# Substitutions in a minibinder against an ankyrin repeat protein

The target is the BDA1-like ankyrin repeat-containing protein of *Ziziphus jujuba* var. *spinosa*.

Target sequence: MLECQASELSLERIRRMLKATRLLLQRFPTRIAYLRDNQGMSALHIAAKQGHVNVMEEIIDRNPDACESIDNRGWNPLHVAIANAKLNVVRFILNEPRLDSLINAADNEGNTPLHLAAGRDRYSIITILVNDSRVNKKAQNLIYQMPIDFILNNPNLGELDKASVSSYKV

Starting binder sequence: KKKRKKKFKKLVKRFRKLVDKVDKKFDDNDSDDPADLFDELDDIVDEFIDINNDDDGDIDDDEDALIFNIFTFLLAFL

All structures and outcomes here are computed predictions, and real binding may differ.

## Mutant 1

The binder bearing F38→W + D42→E + F68→R is predicted to underperform the starting design. In binder helix 3, F68 lies against target L35, R36, D37, S42, A43 and I46, whereas arginine retains only L35. In helix 2, W38 keeps the contacts with target R13 and M17, and E42 keeps the salt bridge to target R16. Lost aromatic packing at position 68 is therefore the likeliest cause.

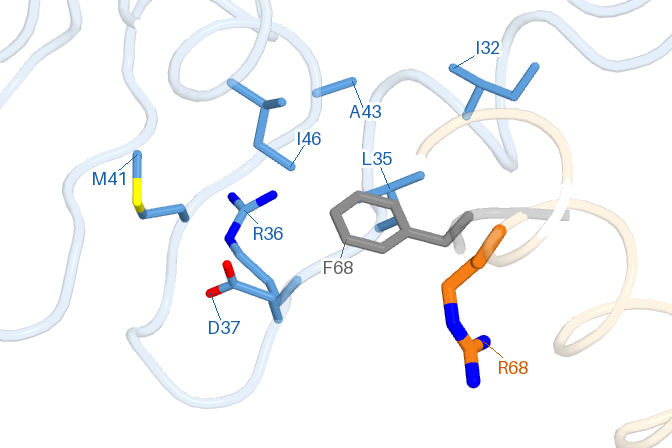
F68→R, with the old side chain in gray, the new one in orange, and target residues including L35, D37 and I46 in blue. Each close-up shows one of several predicted models, with close polar atoms joined by dashes; the description keeps to bonds found in a majority of the models.

## Mutant 2

The predicted effect of D64→R + I67→L + L74→Y on affinity is strongly detrimental. Binder D64 forms a salt bridge with target R31, and arginine replaces this attraction with a probably repulsive pairing of positive charges. Further along helix 3, L67 and Y74 both reach target L24, but binder I70 loses that contact and V45 loses target A20. Crowding by tyrosine may add to the penalty.

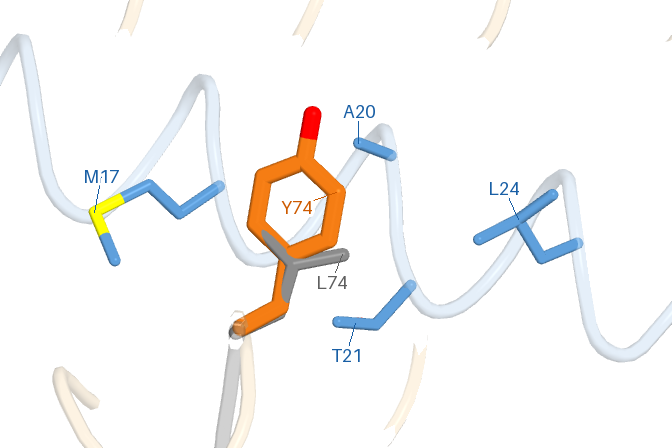
L74→Y beside target M17, A20, T21 and L24.

## Mutant 3

For L41→V + F71→I + L74→A, the computed binding verdict is highly unfavorable. Binder F71, in helix 3, occupies a largely hydrophobic pocket. Isoleucine still touches target T21, L24 and I32 but no longer reaches L25, A43, V55 or I59. Binder V41 and A74 both keep target M17, although A74 loses A20. An underfilled pocket is a plausible cause, but all three side chains shrink together.

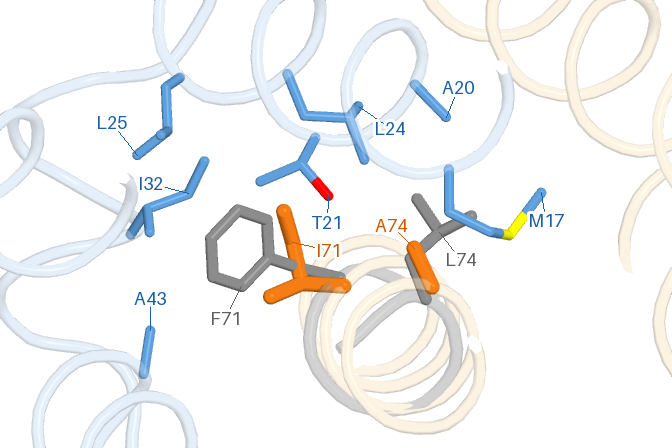
F71→I + L74→A among target M17, A20, T21, L24, L25, I32 and A43.

## Mutant 4

Modeling suggests that, with D64→E + A76→S + L78→I, the binder retains its affinity. E64 preserves the negative charge and the salt bridge to target R31. At the binder's C-terminus, I78 keeps target M17, L18 and H52 and adds T21, while position 76 loses its backbone hydrogen bond to target Q50. These changes appear minor or offsetting, and none is carried forward.

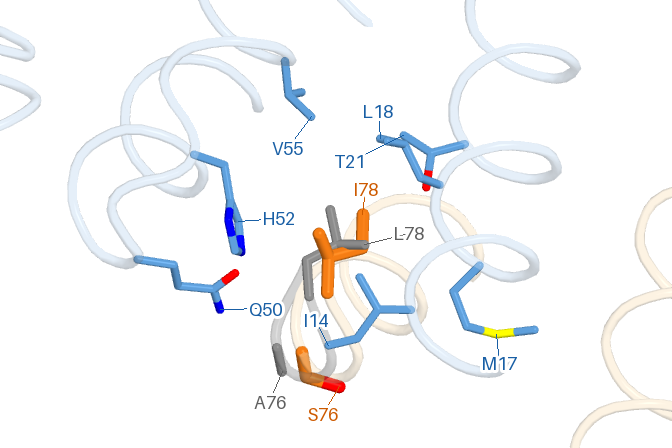
L78→I + A76→S near target M17, L18, T21, Q50 and H52.

## Mutant 5

For the N52→D + I59→L + L74→M mutant, binding is expected to be on par with the starting design. D52, late in binder helix 2, trades a backbone hydrogen bond to target R27 for a salt bridge, and loop residue L59 still meets target F28 and R31. The flexible M74 extends to target T21 and L24, but binder I49 and I70 lose L24, suggesting that packing is merely redistributed.

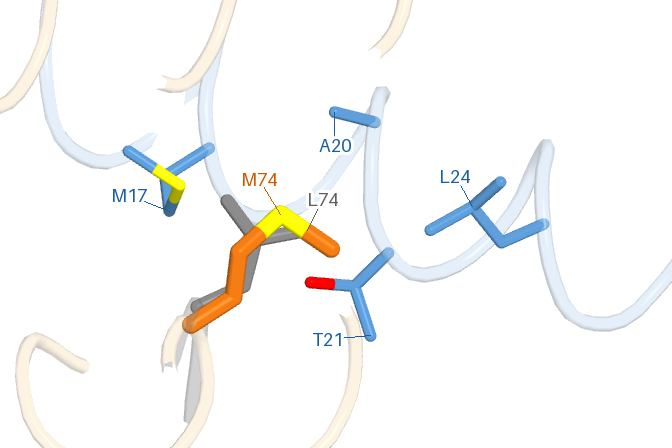
L74→M with target M17, A20, T21 and L24.

## Mutant 6

N53→S + I67→T + F68→Y seems to diminish predicted affinity. Binder Y68 gains hydrogen bonds to target D37 and the M41 backbone but gives up packing against A43 and I46. T67 puts a polar hydroxyl beside hydrophobic target F28 and I32, while position 53 only grazes target R27 in either form. The new hydrogen bonds apparently do not repay the loss of nonpolar contact.

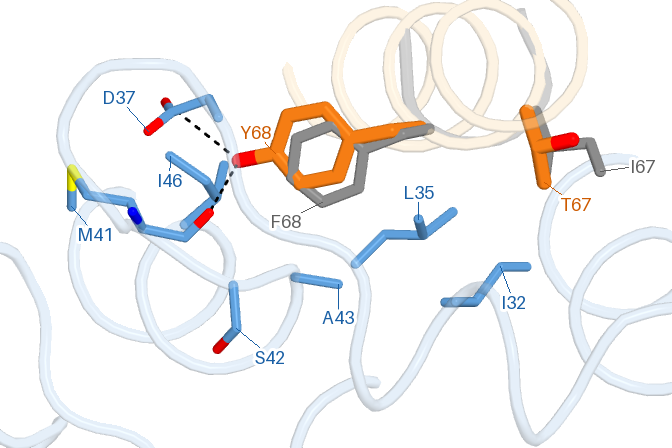
F68→Y + I67→T near target I32, D37, M41, A43 and I46.

## Mutant 7

The binder bearing N52→D + F68→A + L75→N is predicted to fall far below the starting design. It cannot be placed reliably on the target, so its contacts are unknown. Because D52 is tolerated in mutant 5, suspicion falls on helix 3. Alanine removes the F68 ring, and a short, polar asparagine replaces a leucine that rests against target I46, A47, H52 and V55.

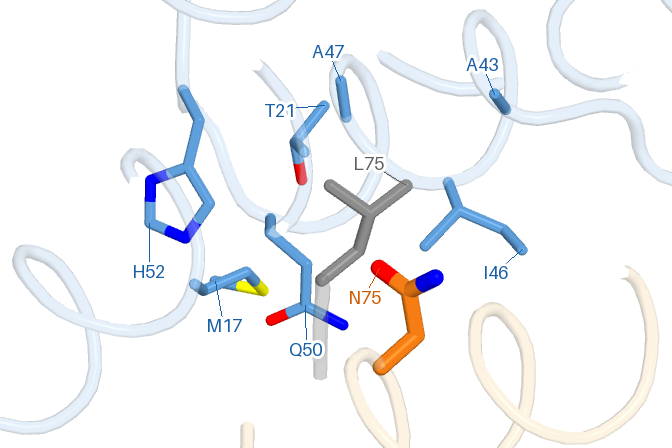
L75→N with target T21, I46, A47 and H52.

## Mutant 8

The expected effect of I67→V + L74→Y + L78→F on affinity is detrimental. Binder F78 keeps target M17 but loses L18 and H52, while V67 retains target F28 and I32. As in mutant 2, Y74 adds target T21 while binder V45 loses target A20. Rigid aromatic rings may fit poorly at positions 74 and 78.

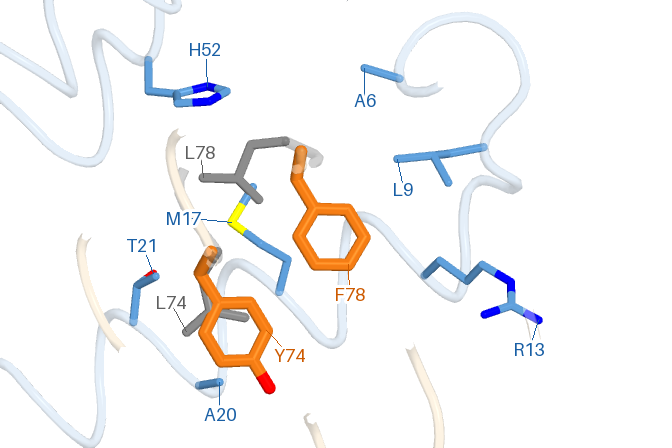
L78→F + L74→Y near target M17, A20, T21 and H52.

## Mutant 9

For D39→E + N52→H + F71→E, the predicted binding verdict is highly unfavorable. No dependable bound arrangement emerges. The probable cause is E71, which would bury a carboxylate in the pocket lined by target L24, L25 and I32. Disturbance of binder D39's salt bridge to target R16, or of N52's hydrogen bond to target R27, cannot be excluded.

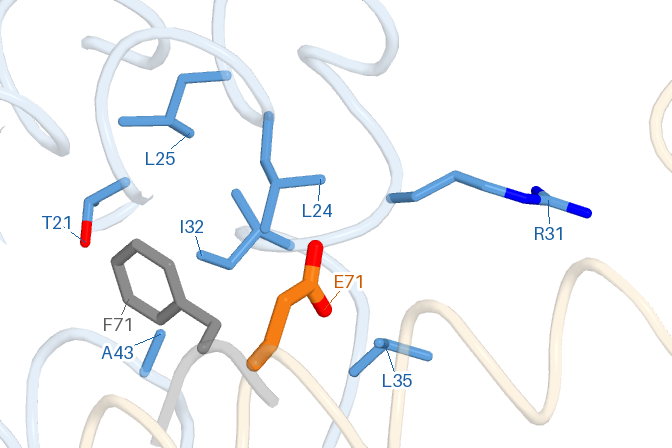
F71→E among target T21, L24, L25, I32 and A43.

## Mutant 10

Modeling suggests that D42→L + L78→M leaves the binder with about the same affinity. L42 gives up the salt bridge to target R16 but still lies against that residue, so this charge pair appears dispensable. M78 reproduces leucine's contacts with target M17, L18 and H52. The starting design remains the best design so far.

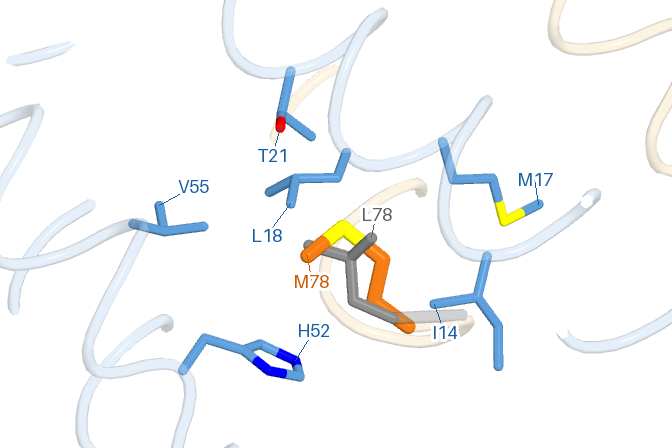
L78→M beside target I14, M17, L18 and H52.

## Mutant 11

For the F38→L + D64→R mutant, binding is expected to be far weaker than for the starting design. Its placement is too uncertain to assign contacts. Leucine removes the ring that covers target R13 and M17, and R64 again reverses the charge facing target R31. The similar result for mutant 2 implicates the reversal, although neither mutant isolates it.

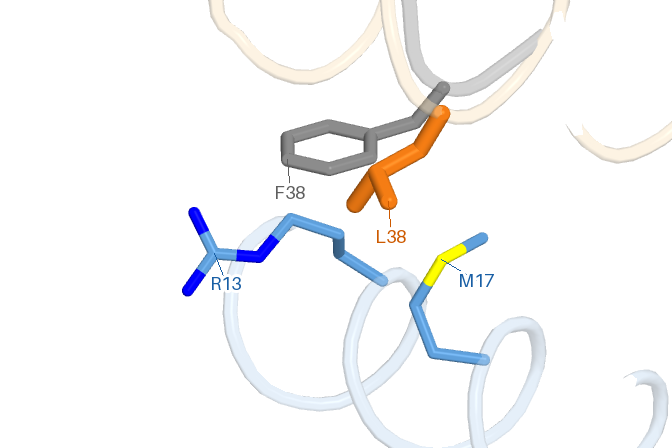
F38→L, overlaid on the earlier design's pose, with target R13 and M17.

## Mutant 12

I67→L + F77→N seems to enhance predicted affinity. Binder L67 keeps target F28 and I32 and adds L24 and R31, perhaps because leucine branches further from the backbone. F77 has no persistent target contact, whereas N77 makes a backbone hydrogen bond to target R13 and touches M17. Either substitution could account for the gain, and both are carried forward. L67 also occurs in mutant 2, whose decline therefore probably stems from its other substitutions.

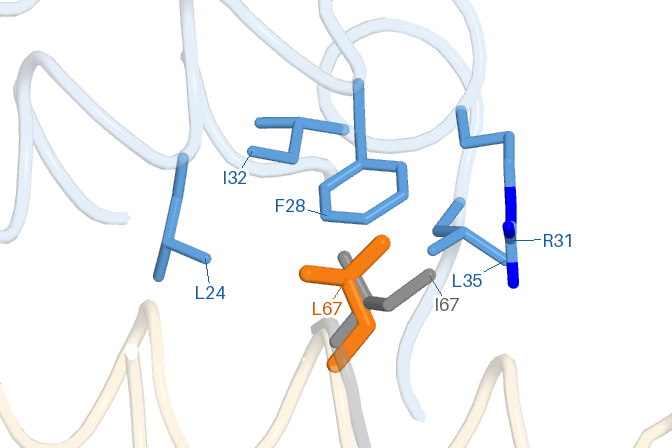
I67→L among target L24, F28, R31, I32 and L35.

## Mutant 13

The binder bearing I59→F + A76→E + L78→M is predicted to outperform mutant 12. There, binder loop residue I59 touches only target R31, and the larger phenylalanine restores contact with target F28, possibly through favorable ring packing. E76 rests against target Q50, which alanine scarcely reaches. M78 keeps the same partners and is part of the neutral mutant 10, so F59 and E76 are the likelier contributors. All three are carried forward.

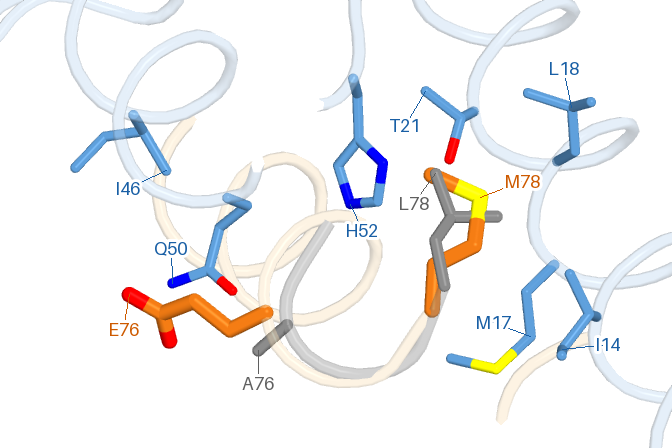
L78→M + A76→E near target M17, L18, Q50 and H52.

## Mutant 14

A35→S + D56→E + D64→N has no appreciable predicted effect on affinity relative to mutant 13. Binder S35 in helix 2 and E56 in the loop only brush the target. N64 loses the salt bridge to target R31 but stays against L35. Avoiding a positive charge at position 64 thus seems more important than keeping a negative one. These substitutions are not retained.

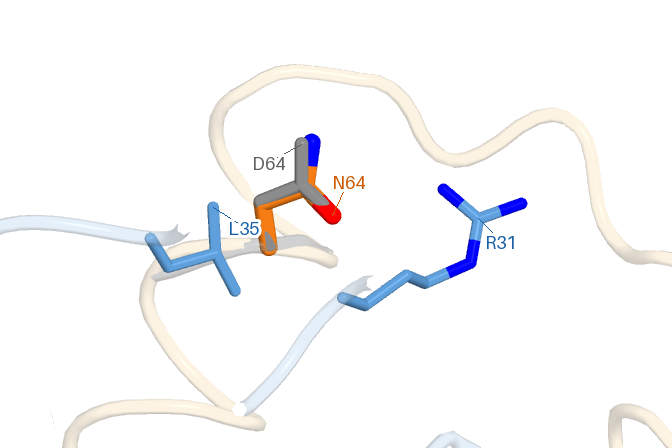
D64→N beside target R31 and L35.

## Mutant 15

For D42→L + L74→A + L75→Q, the computed binding verdict against mutant 13 is favorable. Binder L42 exchanges the salt bridge to target R16 for packing along R16, K19 and A20. A74 withdraws from target A20 and T21, while Q75 loses A47 and V55 but hydrogen-bonds to target T21 and H52. In helix 2, binder P34, F38 and L41 gain target L9, E12 and A20, respectively.

The small alanine may let helix 2 settle closer and free target T21 for glutamine. Such cooperation would be consistent with the lack of gain in mutant 10, which has L42, and mutant 3, which has A74. All three substitutions are carried forward.

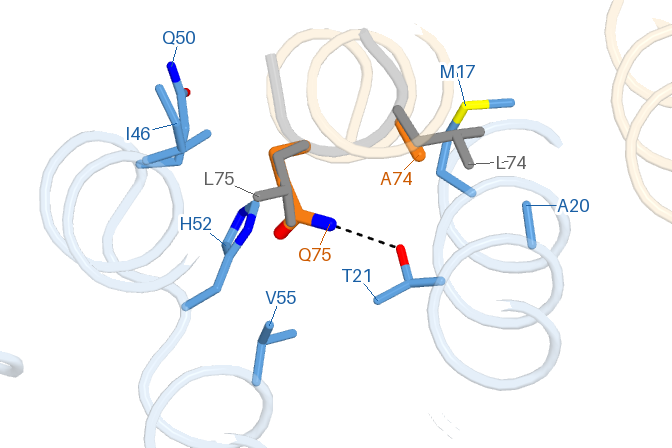
L75→Q + L74→A among target M17, A20, T21, I46 and H52.

## Mutant 16

Modeling suggests that, with K25→V + L42→A + L67→F, the binder loses much of the affinity of mutant 15. A42 is too short to maintain leucine's contacts with target R16, K19 and A20, which is the most evident loss. Position 25, in helix 1, stays off the interface. F67 has the same target partners as leucine, so any cost of its bulk is not apparent from the contacts.

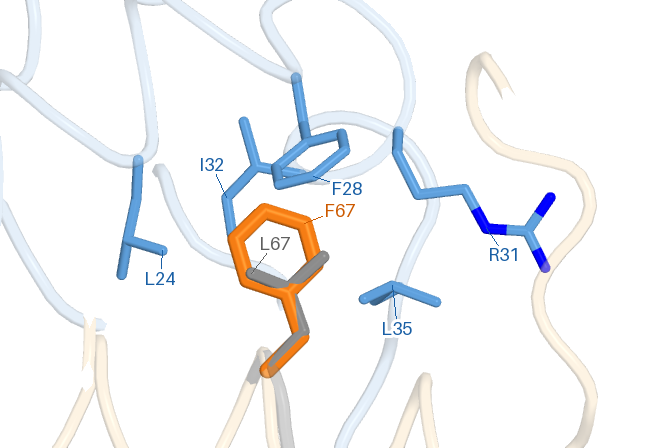
L67→F among target L24, F28, R31, I32 and L35.

## Final design and target preferences

Mutant 15 is the best design overall and is predicted to bind far better than the start. It carries D42→L + I59→F + I67→L + L74→A + L75→Q + A76→E + F77→N + L78→M.

Final binder sequence: KKKRKKKFKKLVKRFRKLVDKVDKKFDDNDSDDPADLFDELLDIVDEFIDINNDDDGDFDDDEDALLFNIFTFAQENM

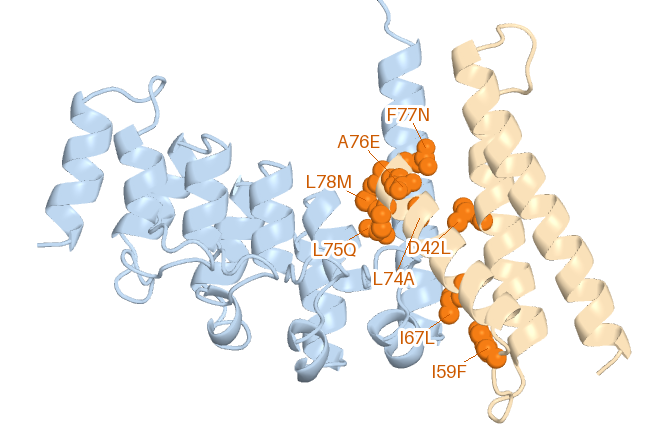
The final complex, with the target in pale blue, the binder in pale orange, and side chains that differ from the start as orange spheres.

The predictions favor a hydrophobic interface centered on binder helix 3. F68 covers target L35, A43 and I46, F71 fills the pocket around target T21, I32 and V55, and L67 joins loop residue F59 against target F28. From helix 2, they favor F38 against target R13 and leucine at position 42 along target R16, K19 and A20, with binder D39 supplying a salt bridge to R16.

Near the binder's C-terminus, the favored combination is a small A74, a Q75 that hydrogen-bonds to target T21 and H52, polar E76 and N77, and a nonaromatic hydrophobic residue at 78.

The predictions disfavor a positive charge at 64, replacement of either F68 or F71, a polar residue at 67, alanine at 42, and aromatic rings at 74 or 78. Because every mutant combines substitutions, each of these preferences remains an inference.